# Designing a minibinder against a bacterial STAS/SEC14 domain-containing protein

A methionine, long, flexible and nonpolar, lies on a helix of this bacterial STAS/SEC14 domain-containing protein, where side chains from several parts of a three-helix minibinder converge on it. All structures and outcomes here are computed, and none has been tested experimentally.

Target sequence: MTNTITIMPETNATTLFVHLHDTISVDDYIQFFDTPVRAIQQKNGWYNLLVYYDRDFKGWSEQAAALSFKCITDIGSTARRLAYVSPPDQRILLMKMMRPIIKAETRYFNLEDLDDAIAWMQAYRPETR

Starting binder: MSELLKRLEKAFDEVEKDSKVDKKVIKSFRKEVKKKIKESKDEKEAIMKILKVLFDRFPPFFL

Folding the sequences together gives this model.
């Protein structure tokens, strides 16, 4: 796989599914995460997100991380459902501390539970008016 | 502003129950969060500063 972020085929009009590999480059973050998630959020006013961390995930380049911080401050509060599959422990800790700020329904899944995470995201039903 | 602090303290209390968590790190976060809330003009400013505190402690290349 040549990219550090892959958009997964489950991705739809409300939900971005991404698979993270190696050290996330700024170019891959912009192209395969930032642009798509902002587009979903702009269209709907909210979004859902599944992040699948590969075993070879090593982290973020500094430039990608800076843009990720800005993305979270810009649209993080409009997330409704977040699934983290095989995340680093420090990511779980961060999200728990951010819960008063990022109010999305959040679940953490082990690597072997990827299909359960996908099903949970696909079961989401937005509120009607 | 005091409601934001109450919710954050509750979140930190829950995090400290996790056996994998370094309580010294949480104590440091509680201190910095209180400081940022105290120095901020409104909730929006406080939230931005608190997010920065959290992201500075969780190095970007690790998350």
């Amino acid at each position: 796989m040549t990219n550090t972020i892959t958009i997964m085929p489950e991705t739809n009009a409300t939900t971005l599914f991404v698979h993270l590999h190696d050290t996330i480059s700024v170019d891959d973050y912009i192209q395969f995460f930032d642009t798509p998630v902002r587009a979903i959020q702009q269209k709907n006013g909210w979004y859902n997100l599944l992040v699948y961390y590969d075993r070879d995930f090593k982290g973020w380049s500094e430039q990608a991380a800076a843009l990720s911080f800005k993305c979270i401050t810009d649209i993080g509060s409009t997330a409704r459902r977040l699934a983290y599959v095989s995340p680093p422990d420090q990511r779980i800790l961060l999200m728990k501390m951010m819960r008063p700020i990022i109010k999305a329904e959040t679940r953490y899944f082990n690597l072997e539970d990827l299909d359960d995470a996908i099903a949970w995201m696909q079961a989401y039903r937005p509120e009607t008016r | 502003m005091s409601e934001l602090l109450k919710r954050l303290e509750k979140a930190f209390d829950e995090v400290e129950k996790d056996s994998k968590v370094d309580k010294k790190v949480i104590k440091s976060f509680r201190k910095e969060v209180k400081k940022k809330i105290k120095e901020s003009k409104d909730e929006k400013e406080a939230i931005m500063k608190i997010l920065k505190v959290l992201f500075d402690r969780f190095p970007p290349f690790f998350l």

That methionine is the target's M97, part of a hydrophobic surface with L93, L94, M98, P100 and I101. The target's F69 and I72 extend the surface from another helix. Each trial edits the running best and is compared with it.

## Trial 1: F62M

Introduced into this binder, F62M is a predicted improvement for binding. In the binder's C-terminal loop, F62 only grazes the target's W60 and P88, whereas methionine rests against the target's Q90. The binder's P60 also settles against the target's W60 and forms a backbone hydrogen bond with it, and the binder's V15 reaches the target's M97. The more flexible side chain may let the loop lie closer to the target. F62M is carried forward.

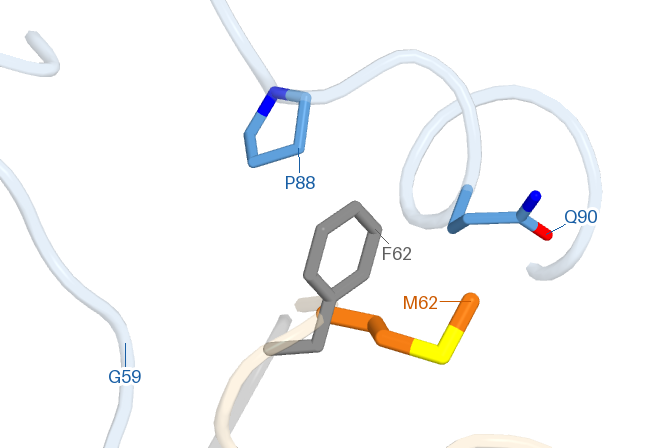
F62M near the target's G59, P88 and Q90, with the old side chain gray, the new one orange and target residues blue. Here and below, any dashes link polar atoms that lie close in one sampled model; the description keeps to bonds found in a majority of the models.

## Trial 2: L54V and L63V

The interaction made by the L54V and L63V variant is predicted to lose a great deal of strength against the running best. The binder's L54, in helix 3, touches the target's M97, and its terminal L63 touches the target's Q90 and L94. The variant cannot be placed reliably, so its contacts are unknown. Shorter valines may fall short of these surfaces, but neither edit can be blamed alone. Both are dropped.

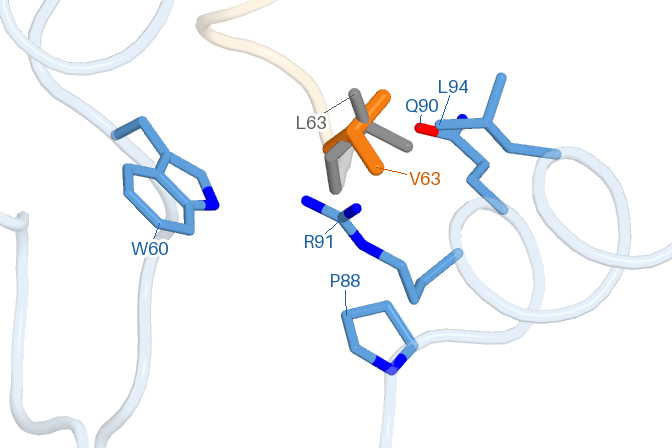
L63V with the target's W60, P88, Q90, R91 and L94.

## Trial 3: K52Y

With K52Y, affinity for the target will probably decrease. Lysine and tyrosine at this helix 3 position both lie against the target's F69, so the contacts do not explain the loss. An aromatic neighbor on the target is evidently no guarantee that a ring will help. K52 stays.

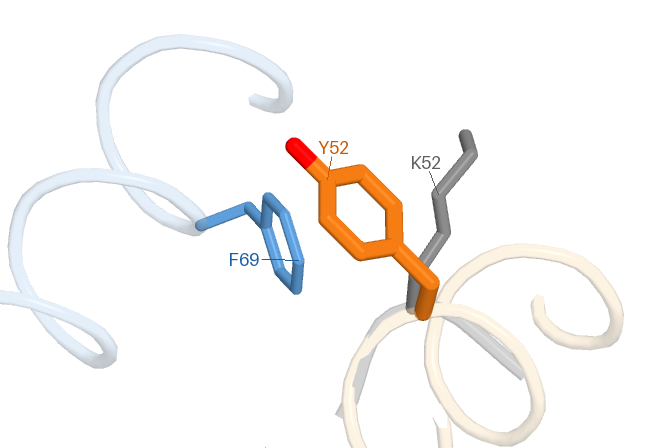
K52Y beside the target's F69.

## Trial 4: L8K and F29V

Together, L8K and F29V are a predicted setback for binding. The binder's L8, in helix 1, covers the target's P100, and its F29, in helix 2, meets the target's M97. Both replacements only brush those partners. The binder's L4 and R7 gain contacts with the target's P100, and its I50 with I101, but the binder's F58 leaves the target's Q90, L93 and L94. Introducing a charge and removing a ring may shift the whole nonpolar face, though their effects cannot be separated. Neither edit is kept.

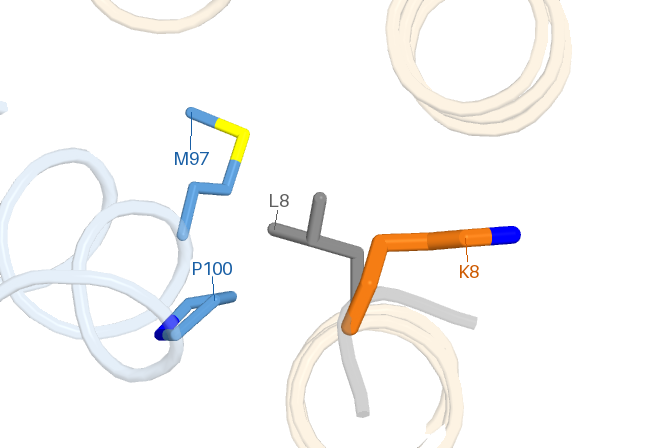
L8K with the target's M97 and P100.

## Trial 5: M48F

The modeled interaction of the M48F variant gains strength over the running best. Methionine at this helix 3 position hardly reaches the target's F69 and T73, while phenylalanine sits firmly against both. The broad, rigid ring probably covers nonpolar surface that was loosely covered before. M48F joins F62M in the running best.

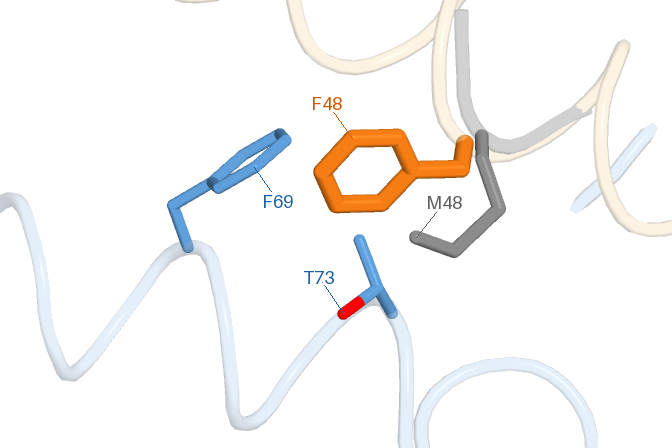
M48F with the target's F69 and T73.

## Trial 6: L63Q

With L63Q, affinity is expected to fall. The binder's terminal leucine lies against the target's Q90, R91 and L94, but glutamine gives these up for a glancing contact with the target's F57. The binder's P60 also loses its packing and hydrogen bond with the target's W60. Leucine's nonpolar bulk seems to hold the end of the loop down, while a polar amide may prefer water. L63 stays.

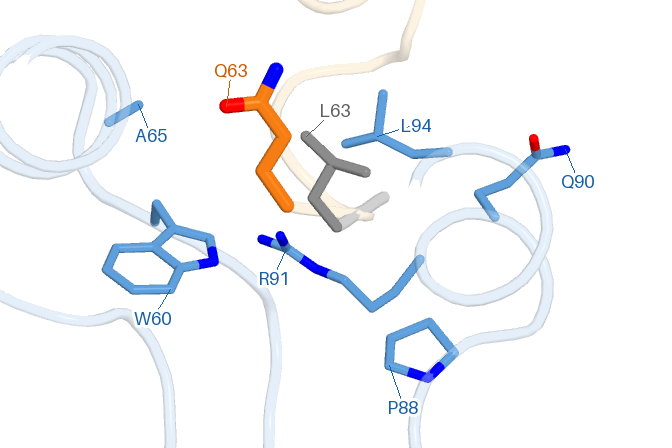
L63Q with the target's W60, A65, P88, Q90, R91 and L94.

## Trial 7: F55Y

F55Y is computed to be a roughly neutral change for binding. The binder's F55, in helix 3, nestles among the target's F69, I72, L94 and M98. Tyrosine keeps these contacts and adds a hydrogen bond to the target's R91. That bond may only repay the cost of taking the hydroxyl out of water. The running best keeps F55.

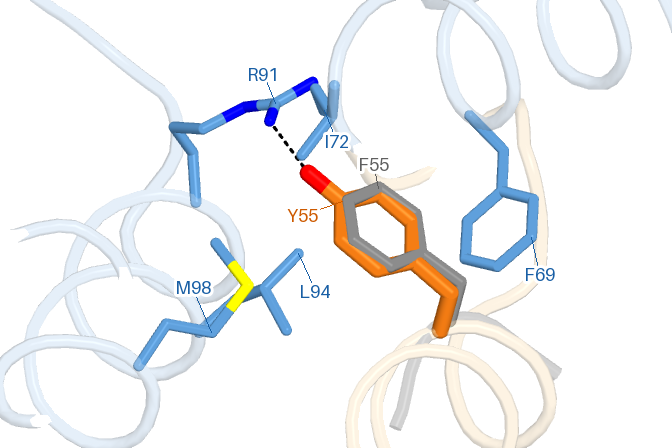
F55Y among the target's F69, I72, R91, L94 and M98.

## Trial 8: K52Y

The K52Y variant, now built on the design carrying F48, is predicted to lose much of the running best's strength. Tyrosine again touches the target's F69, as lysine does. The binder's K20 gains a salt bridge to the target's D89 and its V21 meets the target's L93, but the binder's P60 comes away from the target's W60 and E62. The ring may crowd F48, a helical turn away, though that cannot explain the loss in trial 3. The edit is dropped.

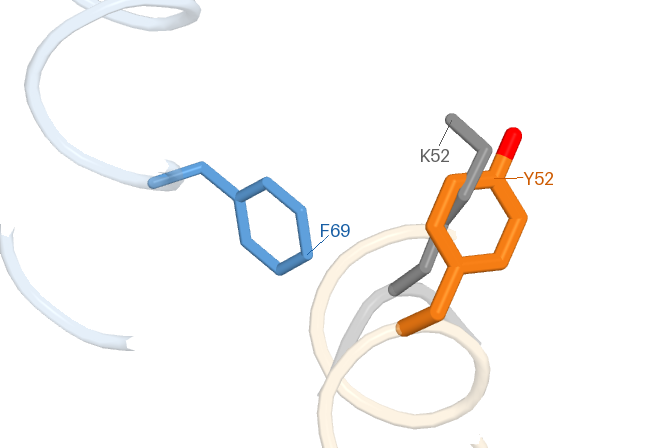
K52Y next to the target's F69.

## Trial 9: P60W

With P60W, affinity will probably decrease sharply. The binder's loop proline touches the target's W60, E62 and A65 and bonds to the backbone of the target's W60. Tryptophan retains only the packing against that target tryptophan. The binder's L63 also leaves the target's R91, although its L8 and L54 gain contacts with the target's I101 and L94. Compact, rigid proline likely shapes the loop for the backbone bond. P60 stays.

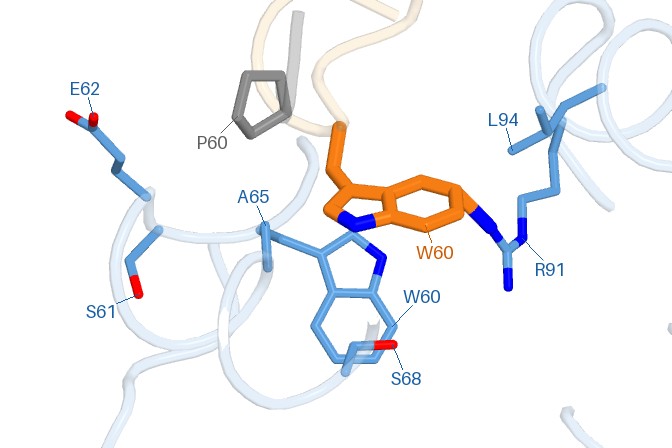
The binder's P60W with the target's W60, S61, E62, A65, S68, R91 and L94.

## Trial 10: S19E and D56K

Introduced together, S19E and D56K are a large predicted setback for binding. Neither the binder's loop position 19 nor its helix 3 position 56 has a lasting target contact, before or after. The binder's P60 stops resting against the target's W60, but the contacts otherwise say little about the loss. Altered charges might disturb the binder's own shape, and either edit could be responsible. Both are dropped.

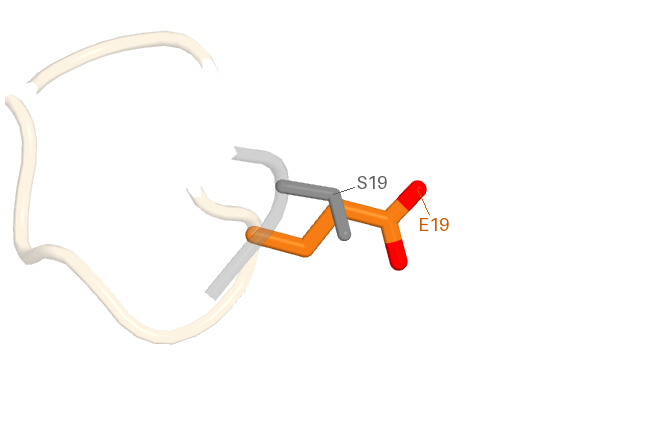
S19E, with no target residue close enough to be drawn.

## Trial 11: V15P

The interaction made by the V15P variant is predicted to be far weaker than that of the running best. The binder's V15, in helix 1, fits against the target's L93 and K96, and the variant yields no trustworthy placement. Proline lacks the backbone hydrogen that a helix needs, so it may distort this stretch and spoil the fit. V15 stays.

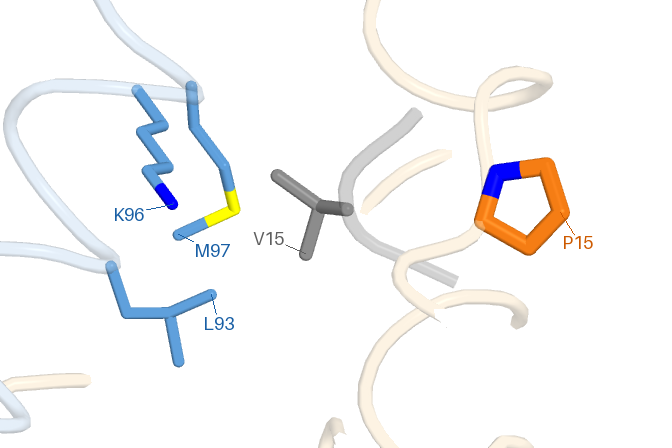
V15P laid onto the earlier design's pose, with the target's L93, K96 and M97.

## Trial 12: F55I

With F55I, affinity is expected to drop steeply. Isoleucine still touches the target's F69 and I72 but loses its L94 and M98. The binder's L51 also loses the target's F69, while its I50 gains the target's I101. Since tyrosine is tolerated here, the position seems to need a ring's reach to span both target helices. F55 stays.

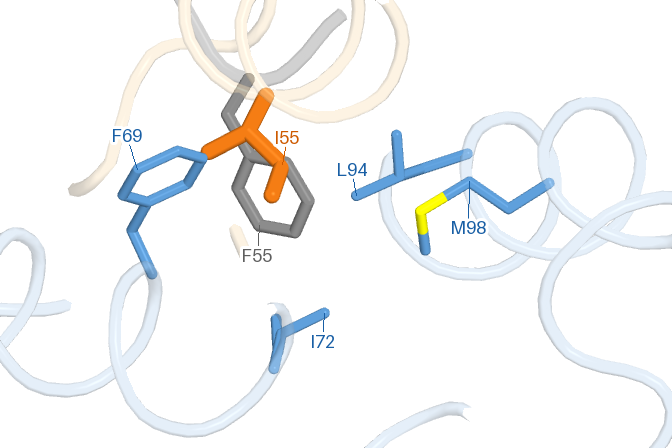
F55I among the target's F69, I72, L94 and M98.

## Trial 13: L51F

L51F is a major setback for predicted binding. The binder's L51, in helix 3, already meets the target's F69, T73, M98 and I101, and phenylalanine adds I72 and I102. However, the binder's P60 loses its hold on the target's W60 and E62. The larger ring may overfill an occupied space and lever the loop away, so wider local contact need not mean a better fit. L51 stays.

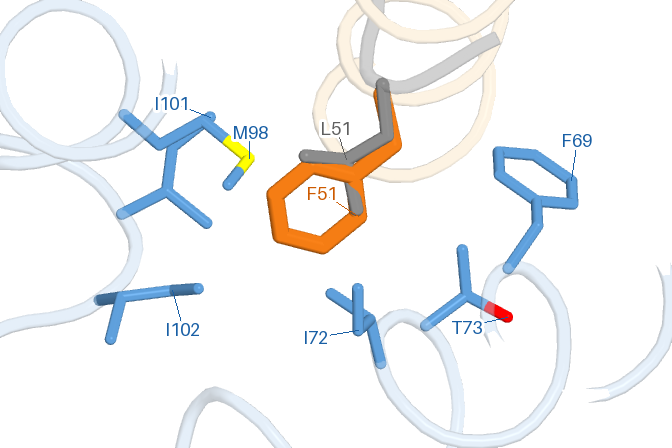
L51F among the target's F69, I72, T73, M98, I101 and I102.

## Trial 14: F12V

The modeled interaction of the F12V variant loses considerable strength against the running best. The binder's F12, in helix 1, presses against the target's M97, which valine scarcely reaches. The binder's K52 also leaves the target's F69, and its P60 no longer rests on the target's W60 and E62. Aromatic rings pair well with methionine, and removing this one probably leaves a gap. The edit is dropped.

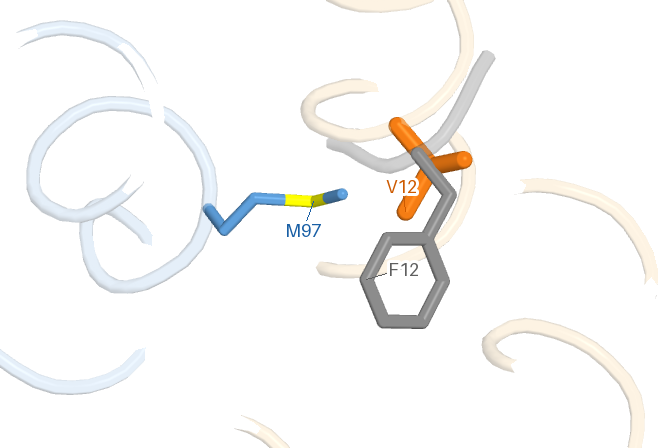
F12V beside the target's M97.

## Trial 15: F12W

With F12W, affinity will probably decrease greatly. Tryptophan keeps the contact with the target's M97 and hydrogen-bonds to its backbone, while the binder's I26 and L54 gain nonpolar contacts. Yet the binder's V15 loses the target's L93, its F58 loses the target's L94, and its P60 loses the backbone bond. Taken with F12V, this suggests a space sized for phenylalanine. F12 stays.

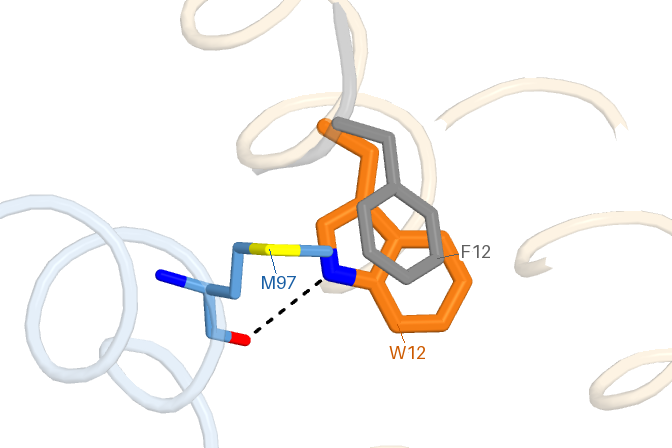
F12W beside the target's M97.

## Trial 16: I47L

Introduced into this binder, I47L is a large predicted setback. Both side chains at this helix 3 position touch the target's I101. The binder's L54 gains the target's L94, but its P60 detaches from the target's W60 and E62. The local contact does not explain the loss, though different branching might nudge the helix and its following loop. I47 stays.

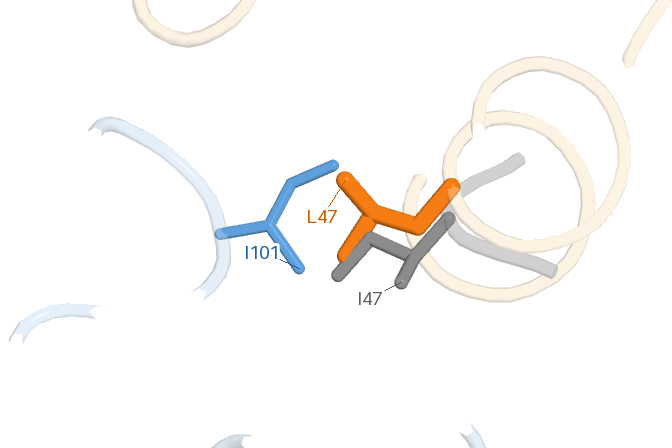
I47L beside the target's I101.

## Trial 17: V15Y

The V15Y variant is expected to bind far more weakly than the running best. Valine's contacts with the target's L93 and K96 have no dependable counterpart, because the variant's position on the target is uncertain. Tyrosine may be too large here. Along with V15P, this suggests a need for a compact residue that leaves the helix intact. V15 stays.

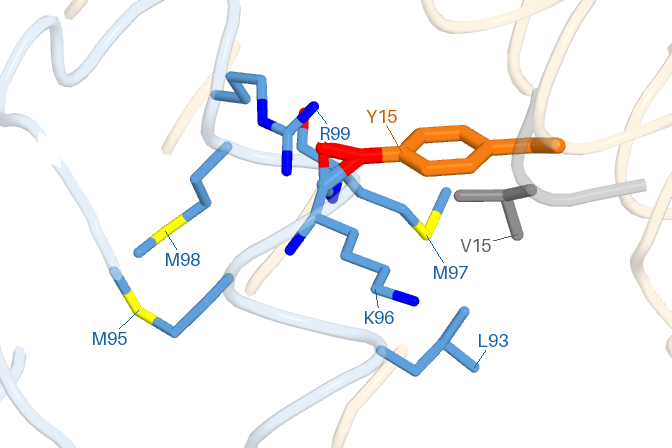
V15Y with the target's L93, M95, K96, M97, M98 and R99.

## Trial 18: R7E and F61Y

With R7E and F61Y, affinity will probably increase. The binder's R7, in helix 1, touches the target's P100 but brings a positive charge close to the target's K103. Glutamate keeps the P100 contact and removes that pairing of like charges. At the binder's loop position 61, phenylalanine and tyrosine both skim the target's K58, G59 and W60. Relief of repulsion is a plausible explanation, but neither edit is tested alone. Both are carried forward.

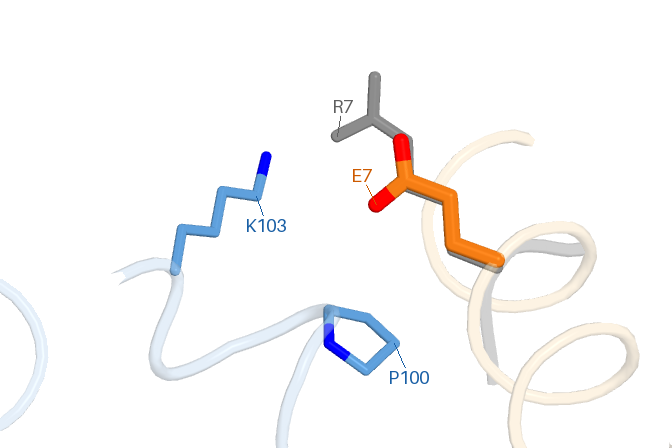
R7E with the target's P100 and K103.

## The final design

The overall best carries R7E, M48F, F61Y and F62M. It is predicted to bind far better than the starting design, and its interface is modeled with confidence.

Final binder: MSELLKELEKAFDEVEKDSKVDKKVIKSFRKEVKKKIKESKDEKEAIFKILKVLFDRFPPYML

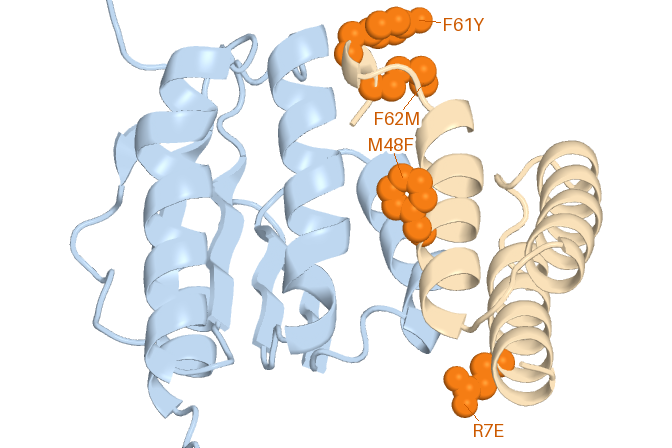
The whole final complex, with the target pale blue, the binder pale orange and side chains that differ from the start as orange spheres.

## What this target wants from a binder

The predictions favor a closely fitted nonpolar face. The binder's F12, V15, F29, L54 and F58 surround the target's M97, with phenylalanine preferred at position 12 and compact valine at 15. Along the binder's helix 3, they favor isoleucine at 47 against the target's I101, phenylalanine at 48 over F69 and T73, leucine at 51, and phenylalanine or tyrosine at 55 to bridge the target helices.

In the binder's terminal loop, the models favor P60 with its backbone bond to the target's W60, methionine at 62 and leucine at 63. Glutamate at binder position 7, near the target's K103, is favored only as tested alongside Y61.

The predictions argue against extra bulk at binder positions 12, 15, 51 and 60, smaller side chains at 12 and 55, proline at 15, tyrosine at 52 and glutamine at 63. Many variants with weaker predicted binding loosen the binder's P60, even when they add contacts elsewhere, so a local gain is best judged against the fit of the whole interface.